Side-chain replacements in a minibinder against a lasso peptide biosynthesis B2 protein

The target is the lasso peptide biosynthesis B2 protein from Sphingomonas.

Target sequence: MAWPAGGGQSGRVARRLLSRFAAVTPERRRLLAEAAAALVAAWLLIRVRPFLKTLAFGQPAAGHDDGVAPRHLASAVVSAAGKLPWPMVCFPQGLALQRMLRRRGHDARLHYGIARPGEGPLKAHVWVSLDGETLVGGETAAEFREVARYP

Starting binder sequence: MSVEEVAKKYIKKYNLPEEDADENFYFLKFIKDELEEIAKEKGIKNKEEFLKELEKLFGDYAEEVYEIYEEFQ

Backbone model:
Amino acid sequence: MAWPAGGGQSGRVARRLLSRFAAVTPERRRLLAEAAAALVAAWLLIRVRPFLKTLAFGQPAAGHDDGVAPRHLASAVVSAAGKLPWPMVCFPQGLALQRMLRRRGHDARLHYGIARPGEGPLKAHVWVSLDGETLVGGETAAEFREVARYP
Amino acid sequence: MSVEEVAKKYIKKYNLPEEDADENFYFLKFIKDELEEIAKEKGIKNKEEFLKELEKLFGDYAEEVYEIYEEFQ
Repeated sequence: MAWPAGGGQSGRVARRLLSRFAAVTPERRRLLAEAAAALVAAWLLIRVRPFLKTLAFGQPAAGHDDGVAPRHLASAVVSAAGKLPWPMVCFPQGLALQRMLRRRGHDARLHYGIARPGEGPLKAHVWVSLDGETLVGGETAAEFREVARYP
Repeated sequence: MSVEEVAKKYIKKYNLPEEDADENFYFLKFIKDELEEIAKEKGIKNKEEFLKELEKLFGDYAEEVYEIYEEFQ
């Protein structure tokens, strides 16, 4: 009987994926894990709680500031959102980023806007800012009328 | 109607793809909660007063926002 070809093409693909993940620094891996956990928690809370009660998730008490630049936190959230098995729209991304920023003592603001693009229903968009800079959601934010800010 | 019932209505009405349906669901939750809070905080007594307050926040969208909120009544 021929020996099964364990480690053939599938083993080579698995090793390439593992080497790509291993090339990410331990600090980046921790950020991605934190971001993924925050995204999943936000997604669950938004689905099961009233809207106004979910906002507390983005506004935790400040804790330890590990010195990670805000843009790296934003990058981690966007990257983690793209790797989850279901689409993550802007609201859970905004809450997750706001939480990660505010836990580090940054006074991040969550913005909520509405518009009617085209002939469909009113649409909402969420973006997060820190010190006047939009960190996530900024590409289309100008197309929306801001109708709420938290805080 | 509940937020879930209104969301299902809008998915059918606009033939929304999955990601737009999620965004719309969250938006309906926002409308329900925010307009309830505005009505309570401002002591809104009638439609005319409500629309005046909604125009401050939503501008030209105020009447459509009000109509969406009425789905929950």

All structures and binding effects described here are computed predictions, not measurements.

Against the starting design, the first baseline, E23Q+F27D+E34N is predicted to bind far more weakly. Binder Q23 and N34 keep their predecessors' hydrogen bonds to the target's A124 backbone and Y150. At binder position 27, however, a ring lying against target Y112, I114, L122 and A124 gives way to a short carboxylate that reaches only K123 and A124. Placing a charge in this hydrophobic patch is the likeliest cost.

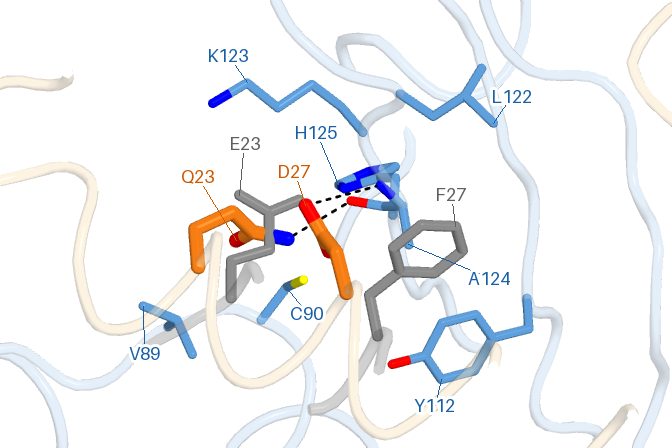
F27D and E23Q near target Y112, L122, K123 and A124, with old side chains in gray, new ones in orange and target residues in blue. The close-ups each come from a single predicted structure, whose polar contacts are dashed; the discussion ignores those that don't recur across predictions.

The next mutant is E34V+L57I, and its predicted binding is stronger than the baseline's. Binder V34 trades the hydrogen bond to target Y150 for nonpolar contact with F51, and binder E37 now meets target L52. I57, like the leucine before it, touches target V147 and bonds to R145 through its own backbone. Better hydrophobic cover of target F51 may explain the gain, although neither replacement is tested alone. Both are carried forward into the new baseline.

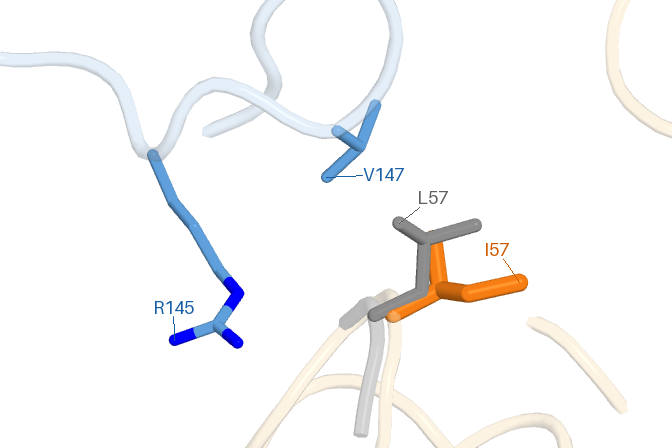
L57I beside target R145 and V147.

Here K29F+G59V+E64H sharply lowers predicted binding. The mutant cannot be placed on the target with confidence, so its contacts are unknown. In the baseline, binder K29 hydrogen-bonds to the backbone of target I46 and R49, which a phenyl ring cannot do, and binder E64 forms a salt bridge with target R116. Binder G59 only grazes the target, but valine might strain its loop.

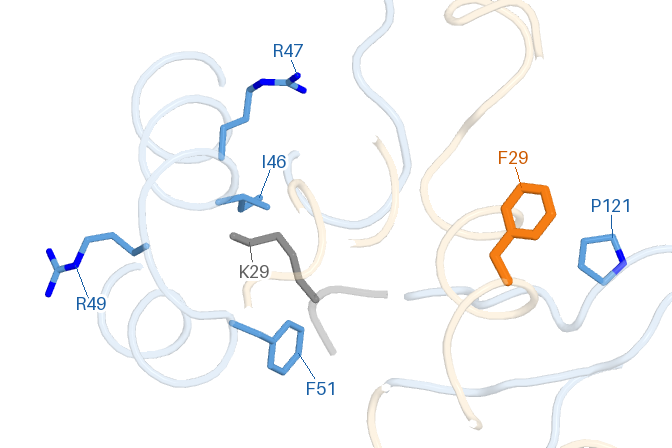
K29F, with the mutant laid onto the earlier design's pose, near target I46, R47 and R49.

By the model's reckoning, Y26V+E64D binds about as well as the baseline, which is retained. Binder V26 still touches target I46 and F91 but falls short of V89 and P92, while binder D64 preserves the salt bridge to target R116. New contacts, from binder F25 to target R47 and from binder Y61 to the target's R116 backbone, may offset the missing ring.

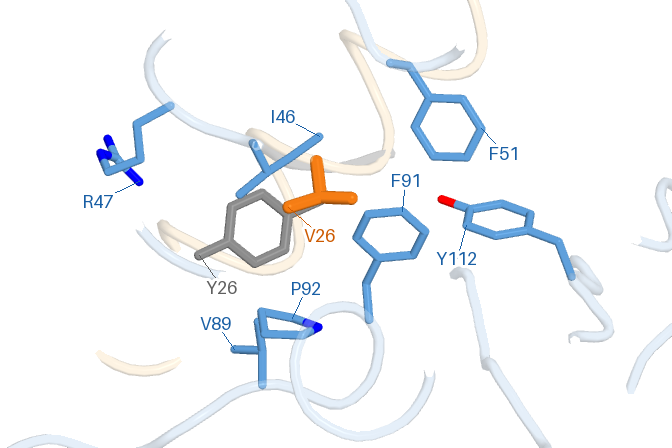
Y26V among target I46, V89, F91 and P92.

Relative to the baseline, F30W+Y61I is weaker in prediction. Binder W30 stays against target F51, Y112 and V147, exchanges A148 for I114 and adds a hydrogen bond to Y150. Binder I61 keeps target I114 and L122 but loses A115 and R145. Either the indole is too bulky or the smaller residue leaves the target's strands underpacked, and the new hydrogen bond evidently does not compensate.

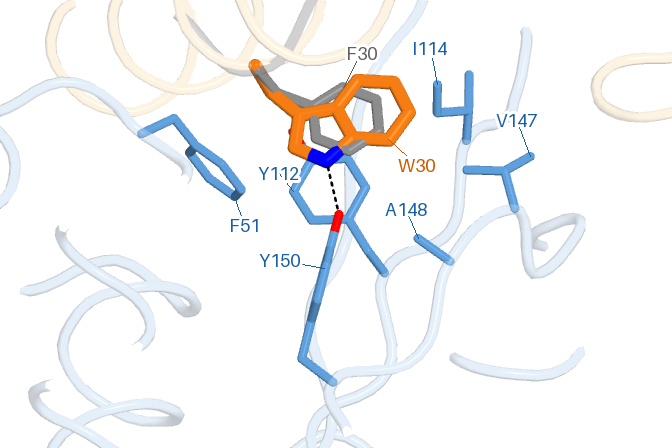
F30W among target F51, Y112, I114, V147 and Y150.

For E23N+E64D, computed binding is on par with the baseline, and neither replacement is kept. Binder position 23 moves from contact with target V89 to a hydrogen bond with the A124 backbone, a natural partner for an amide. Binder D64 again pairs with target R116, suggesting that either acid serves.

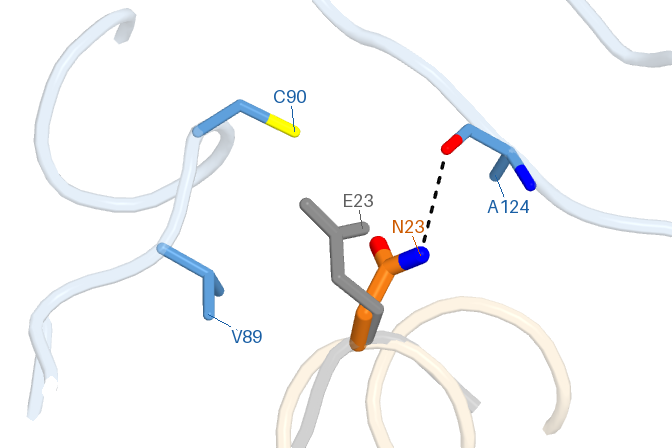
E23N near target V89, C90 and A124.

Y26A+D33F+F58K reduces predicted binding by a large margin. Binder A26 retains only target F91. F33 still lies against target F51 and L52 but cannot accept hydrogen bonds from their backbone, as aspartate does. Binder K58 loses target I114 and brings a positive charge near R145, to which its backbone now bonds. Each change is plausibly harmful, and their shares cannot be separated.

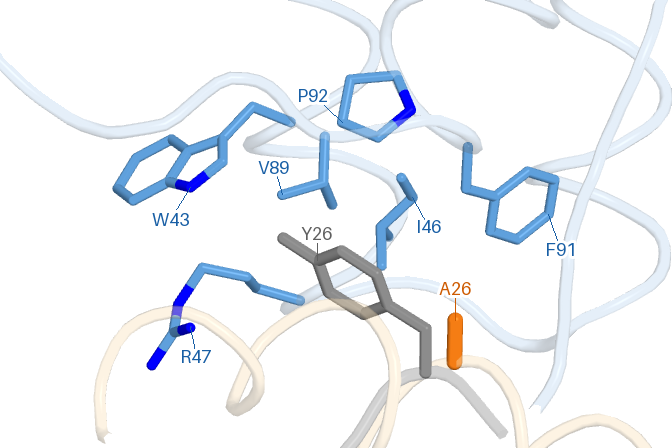
Y26A near target I46, V89, F91 and P92.

The model rates Y14I+F58D+Y61L a far weaker binder than the baseline and finds no reliable arrangement for the complex. The mutant gives up the binder's Y14 ring on target G120 and P121, along with the F58 and Y61 rings that converge on target I114. An aspartate facing target I114 and V147 would probably be costly to bury, though no contacts are available to confirm this.

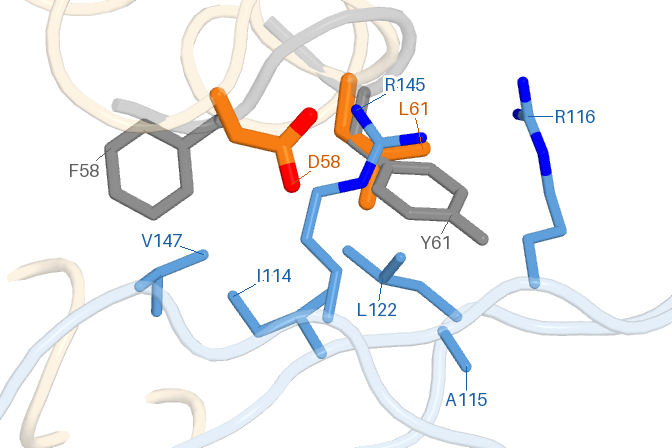
Y61L and F58D near target I114, L122, R145 and V147.

Set against the baseline, F27M+E64D is predicted to be equivalent and is not adopted. Binder M27 loses target Y112 and adds K123, but still covers I114, L122 and A124, while binder D64 maintains the salt bridge. A long, flexible, nonpolar side chain can apparently stand in for the ring.

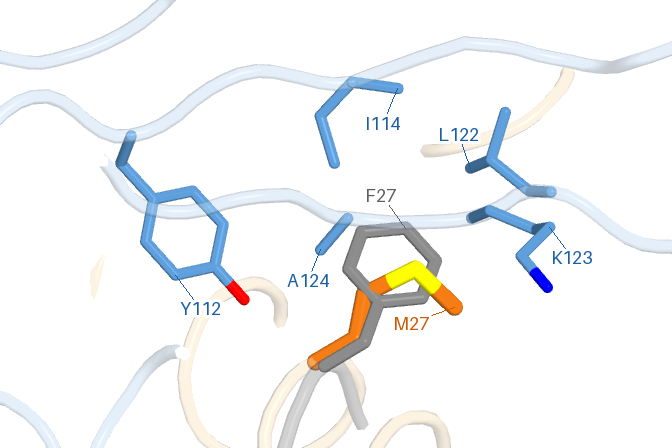
F27M among target Y112, I114, L122, K123 and A124.

With D20V+D22W+F27Q, modelled binding is weaker than the baseline's. Binder position 20 has little contact to lose. W22 gives up the salt bridge with target R47 and instead rests on W43, R47 and P87. Binder Q27 bonds to the target's L122 backbone but leaves Y112 and I114. As with aspartate, a polar group seems a poor substitute at this position, although the lost salt bridge may contribute.

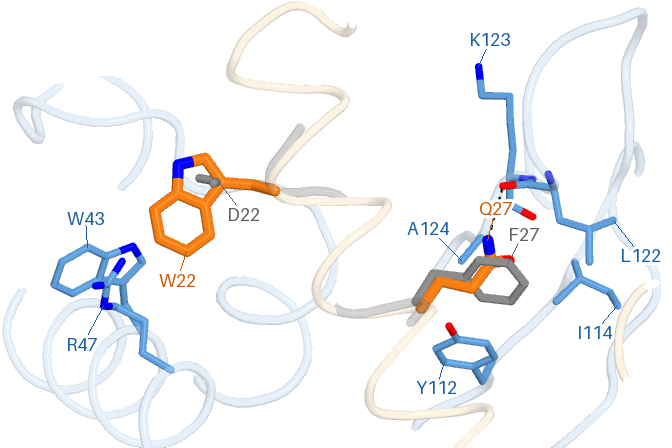
F27Q and D22W near target W43, R47, I114, L122 and A124.

Here D20E+F27L+F30L lowers predicted binding steeply. Binder E20 makes no lasting contact, and L27 no longer reaches target I114. Binder L30 holds target F51 and Y112 but loses V147 and A148. Shrinking both neighbouring rings probably leaves too little bulk against the target's strands.

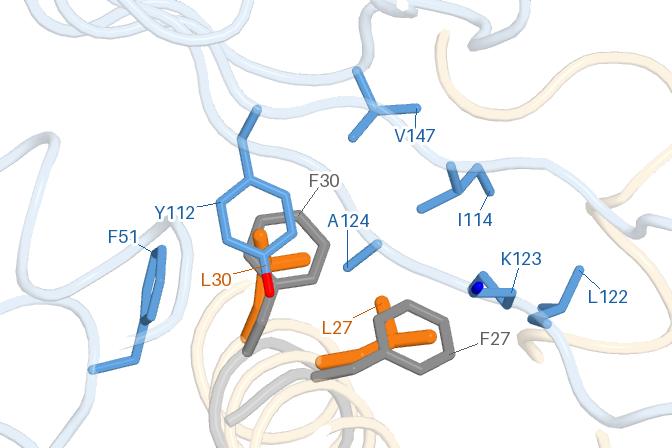
F27L and F30L among target F51, Y112, I114, L122 and V147.

By the model's estimate, D22E+F27L+E37N binds as well as the baseline, which stays in place. Binder E22 leaves target R47 for a hydrogen bond to W43 and contact with V89, and binder N37 remains on target L52. Binder L27 again misses target I114, this time with F30 intact. Leucine thus appears tolerable at position 27, pointing to F30L, alone or in combination, as the main liability of the preceding mutant.

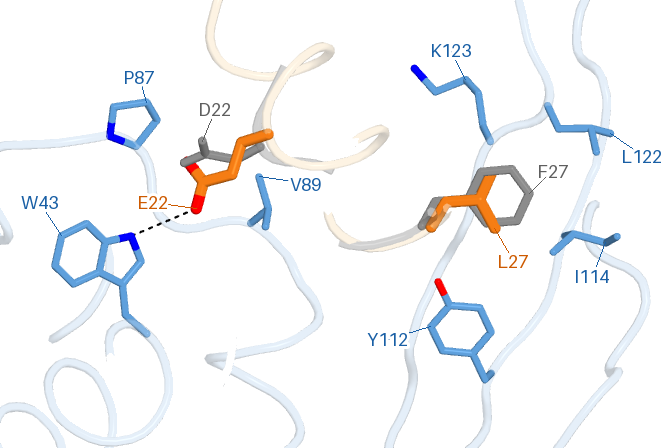
F27L and D22E near target W43, V89, Y112 and L122.

Compared with the baseline, Y61V+E64W is predicted to be weaker. Binder V61 touches only target L122, where tyrosine also spans I114, A115 and R145. Binder W64 lies against target R116 and L122 but cannot form the salt bridge. New contacts from binder Y10 to target P121 and L122 apparently fail to make up for these losses.

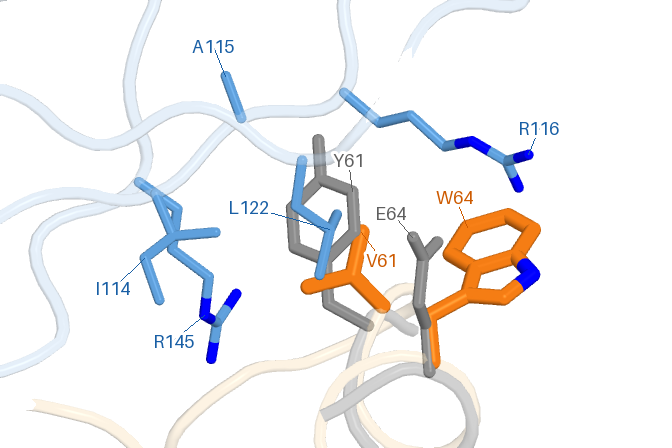
Y61V and E64W near target I114, R116, L122 and R145.

In the case of E23N+F25L+E63L, computed binding is stronger than the baseline's. Binder N23 hydrogen-bonds to the target's A124 backbone, L25 only brushes target R47, and L63 makes no persistent contact. Elsewhere, binder E18 gains target P87, while binder K29 loses its bond to target I46. Since E23N gave no gain alongside E64D, the peripheral leucines may matter, but the contacts do not explain how. All three replacements join the baseline.

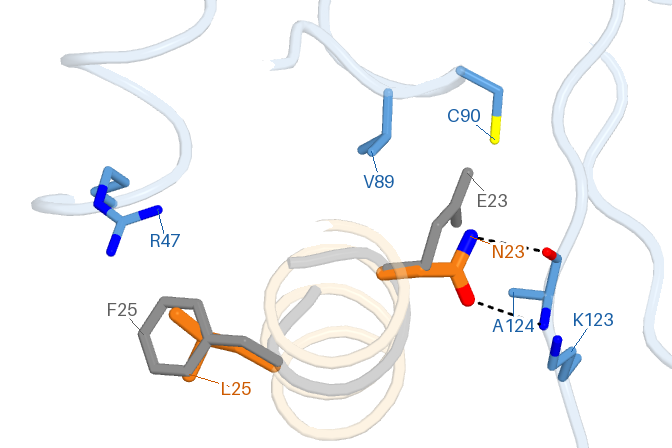
E23N and F25L near target R47, V89 and A124.

E18M+D33N keeps predicted binding steady and is not carried forward. Binder M18 touches target P87 just as glutamate does. Binder N33 loses target P50 but preserves the hydrogen bonds to the backbone of F51 and L52. This site therefore seems to call for a small hydrogen-bond acceptor, which need not be charged.

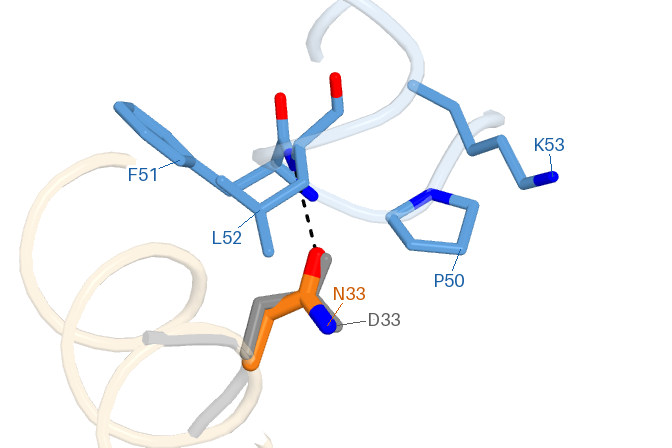
D33N beside target P50, F51 and L52.

By the model's account, Y26L+F27V is a weaker binder than the baseline. Binder L26 keeps target F91 but shifts from I46, V89 and P92 toward F51, Y112 and A124, and the tyrosine's hydrogen bond to R47 disappears. Binder V27 reaches neither Y112 nor I114 of the target. Because a smaller residue was tolerated at each position in other mutants, valine may be too short at 27, or losing both rings may be too much.

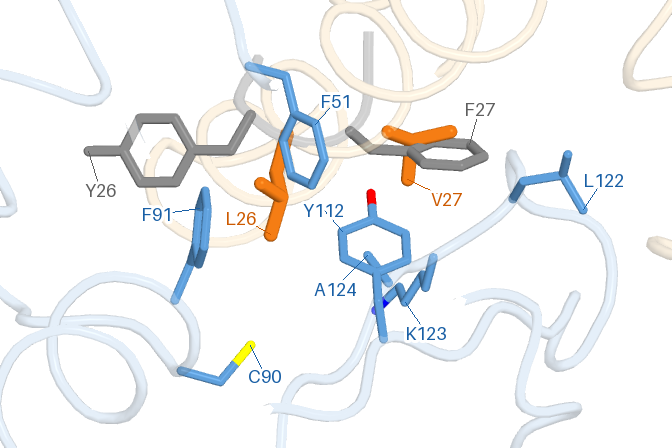
Y26L and F27V among target F51, F91, Y112, L122 and A124.

Y14F+E19M+F58A, set against the baseline, gives weaker predicted binding. Binder F14 still rests on target P121, and M19 on target P87 and V89. Binder A58 bonds to target R145 through its backbone but loses the packing against I114 and V147. That vacancy is the most likely cause, consistent with the poor showing of the mutants carrying lysine or aspartate there.

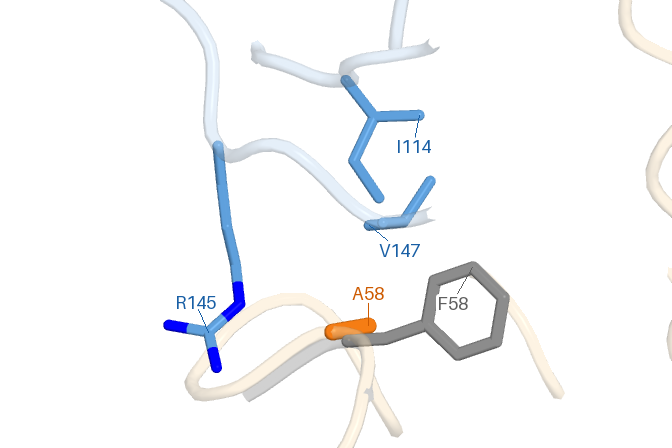
F58A near target I114, R145 and V147.

The best design overall carries E23N+F25L+E34V+L57I+E63L. It is predicted to bind far more strongly than the starting design, with a confidently modelled interface.

Final binder sequence: MSVEEVAKKYIKKYNLPEEDADNNLYFLKFIKDVLEEIAKEKGIKNKEEFLKELEKIFGDYALEVYEIYEEFQ

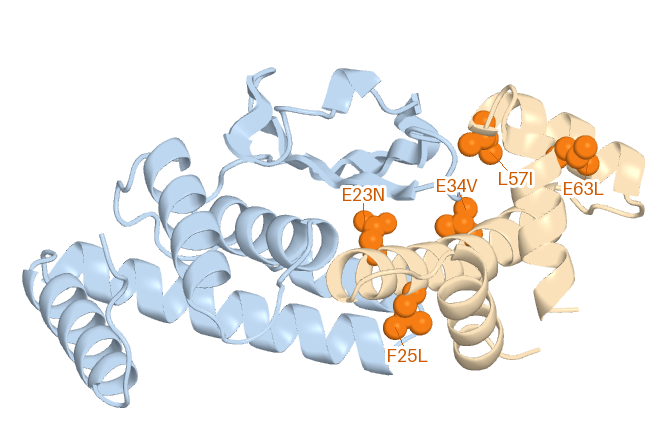
The whole final complex, with the target in pale blue, the binder in pale orange and side chains that differ from the start as orange spheres.

For this target, the predictions favor large nonpolar side chains over the surface formed by its F51, Y112, I114, L122 and V147. The binder's second helix supplies F27 and F30, and its third and fourth supply F58 and Y61. Every mutant altering binder position 30, 58 or 61 fares worse, though always with other replacements present, so these rings are best kept. Position 27 accepts methionine or leucine when its neighbours are intact. Binder Y26, over target I46, V89, F91 and P92, can give way to valine, and the favored design pairs V34 on target F51 with I57 on target V147.

Around this core, the predictions favor aspartate or asparagine at binder position 33 for the target's F51 and L52 backbone, and an acid at 64 for target R116. The best design also has K29 and N23 bonding to the target backbone at R49 and A124, and an acid at 22 beside target R47. The changes to avoid are polar or charged residues at binder positions 27 and 58, small residues at 58 and 61, shrinking neighbouring rings together, and putting aromatic bulk in place of the polar contacts at 29, 33 and 64.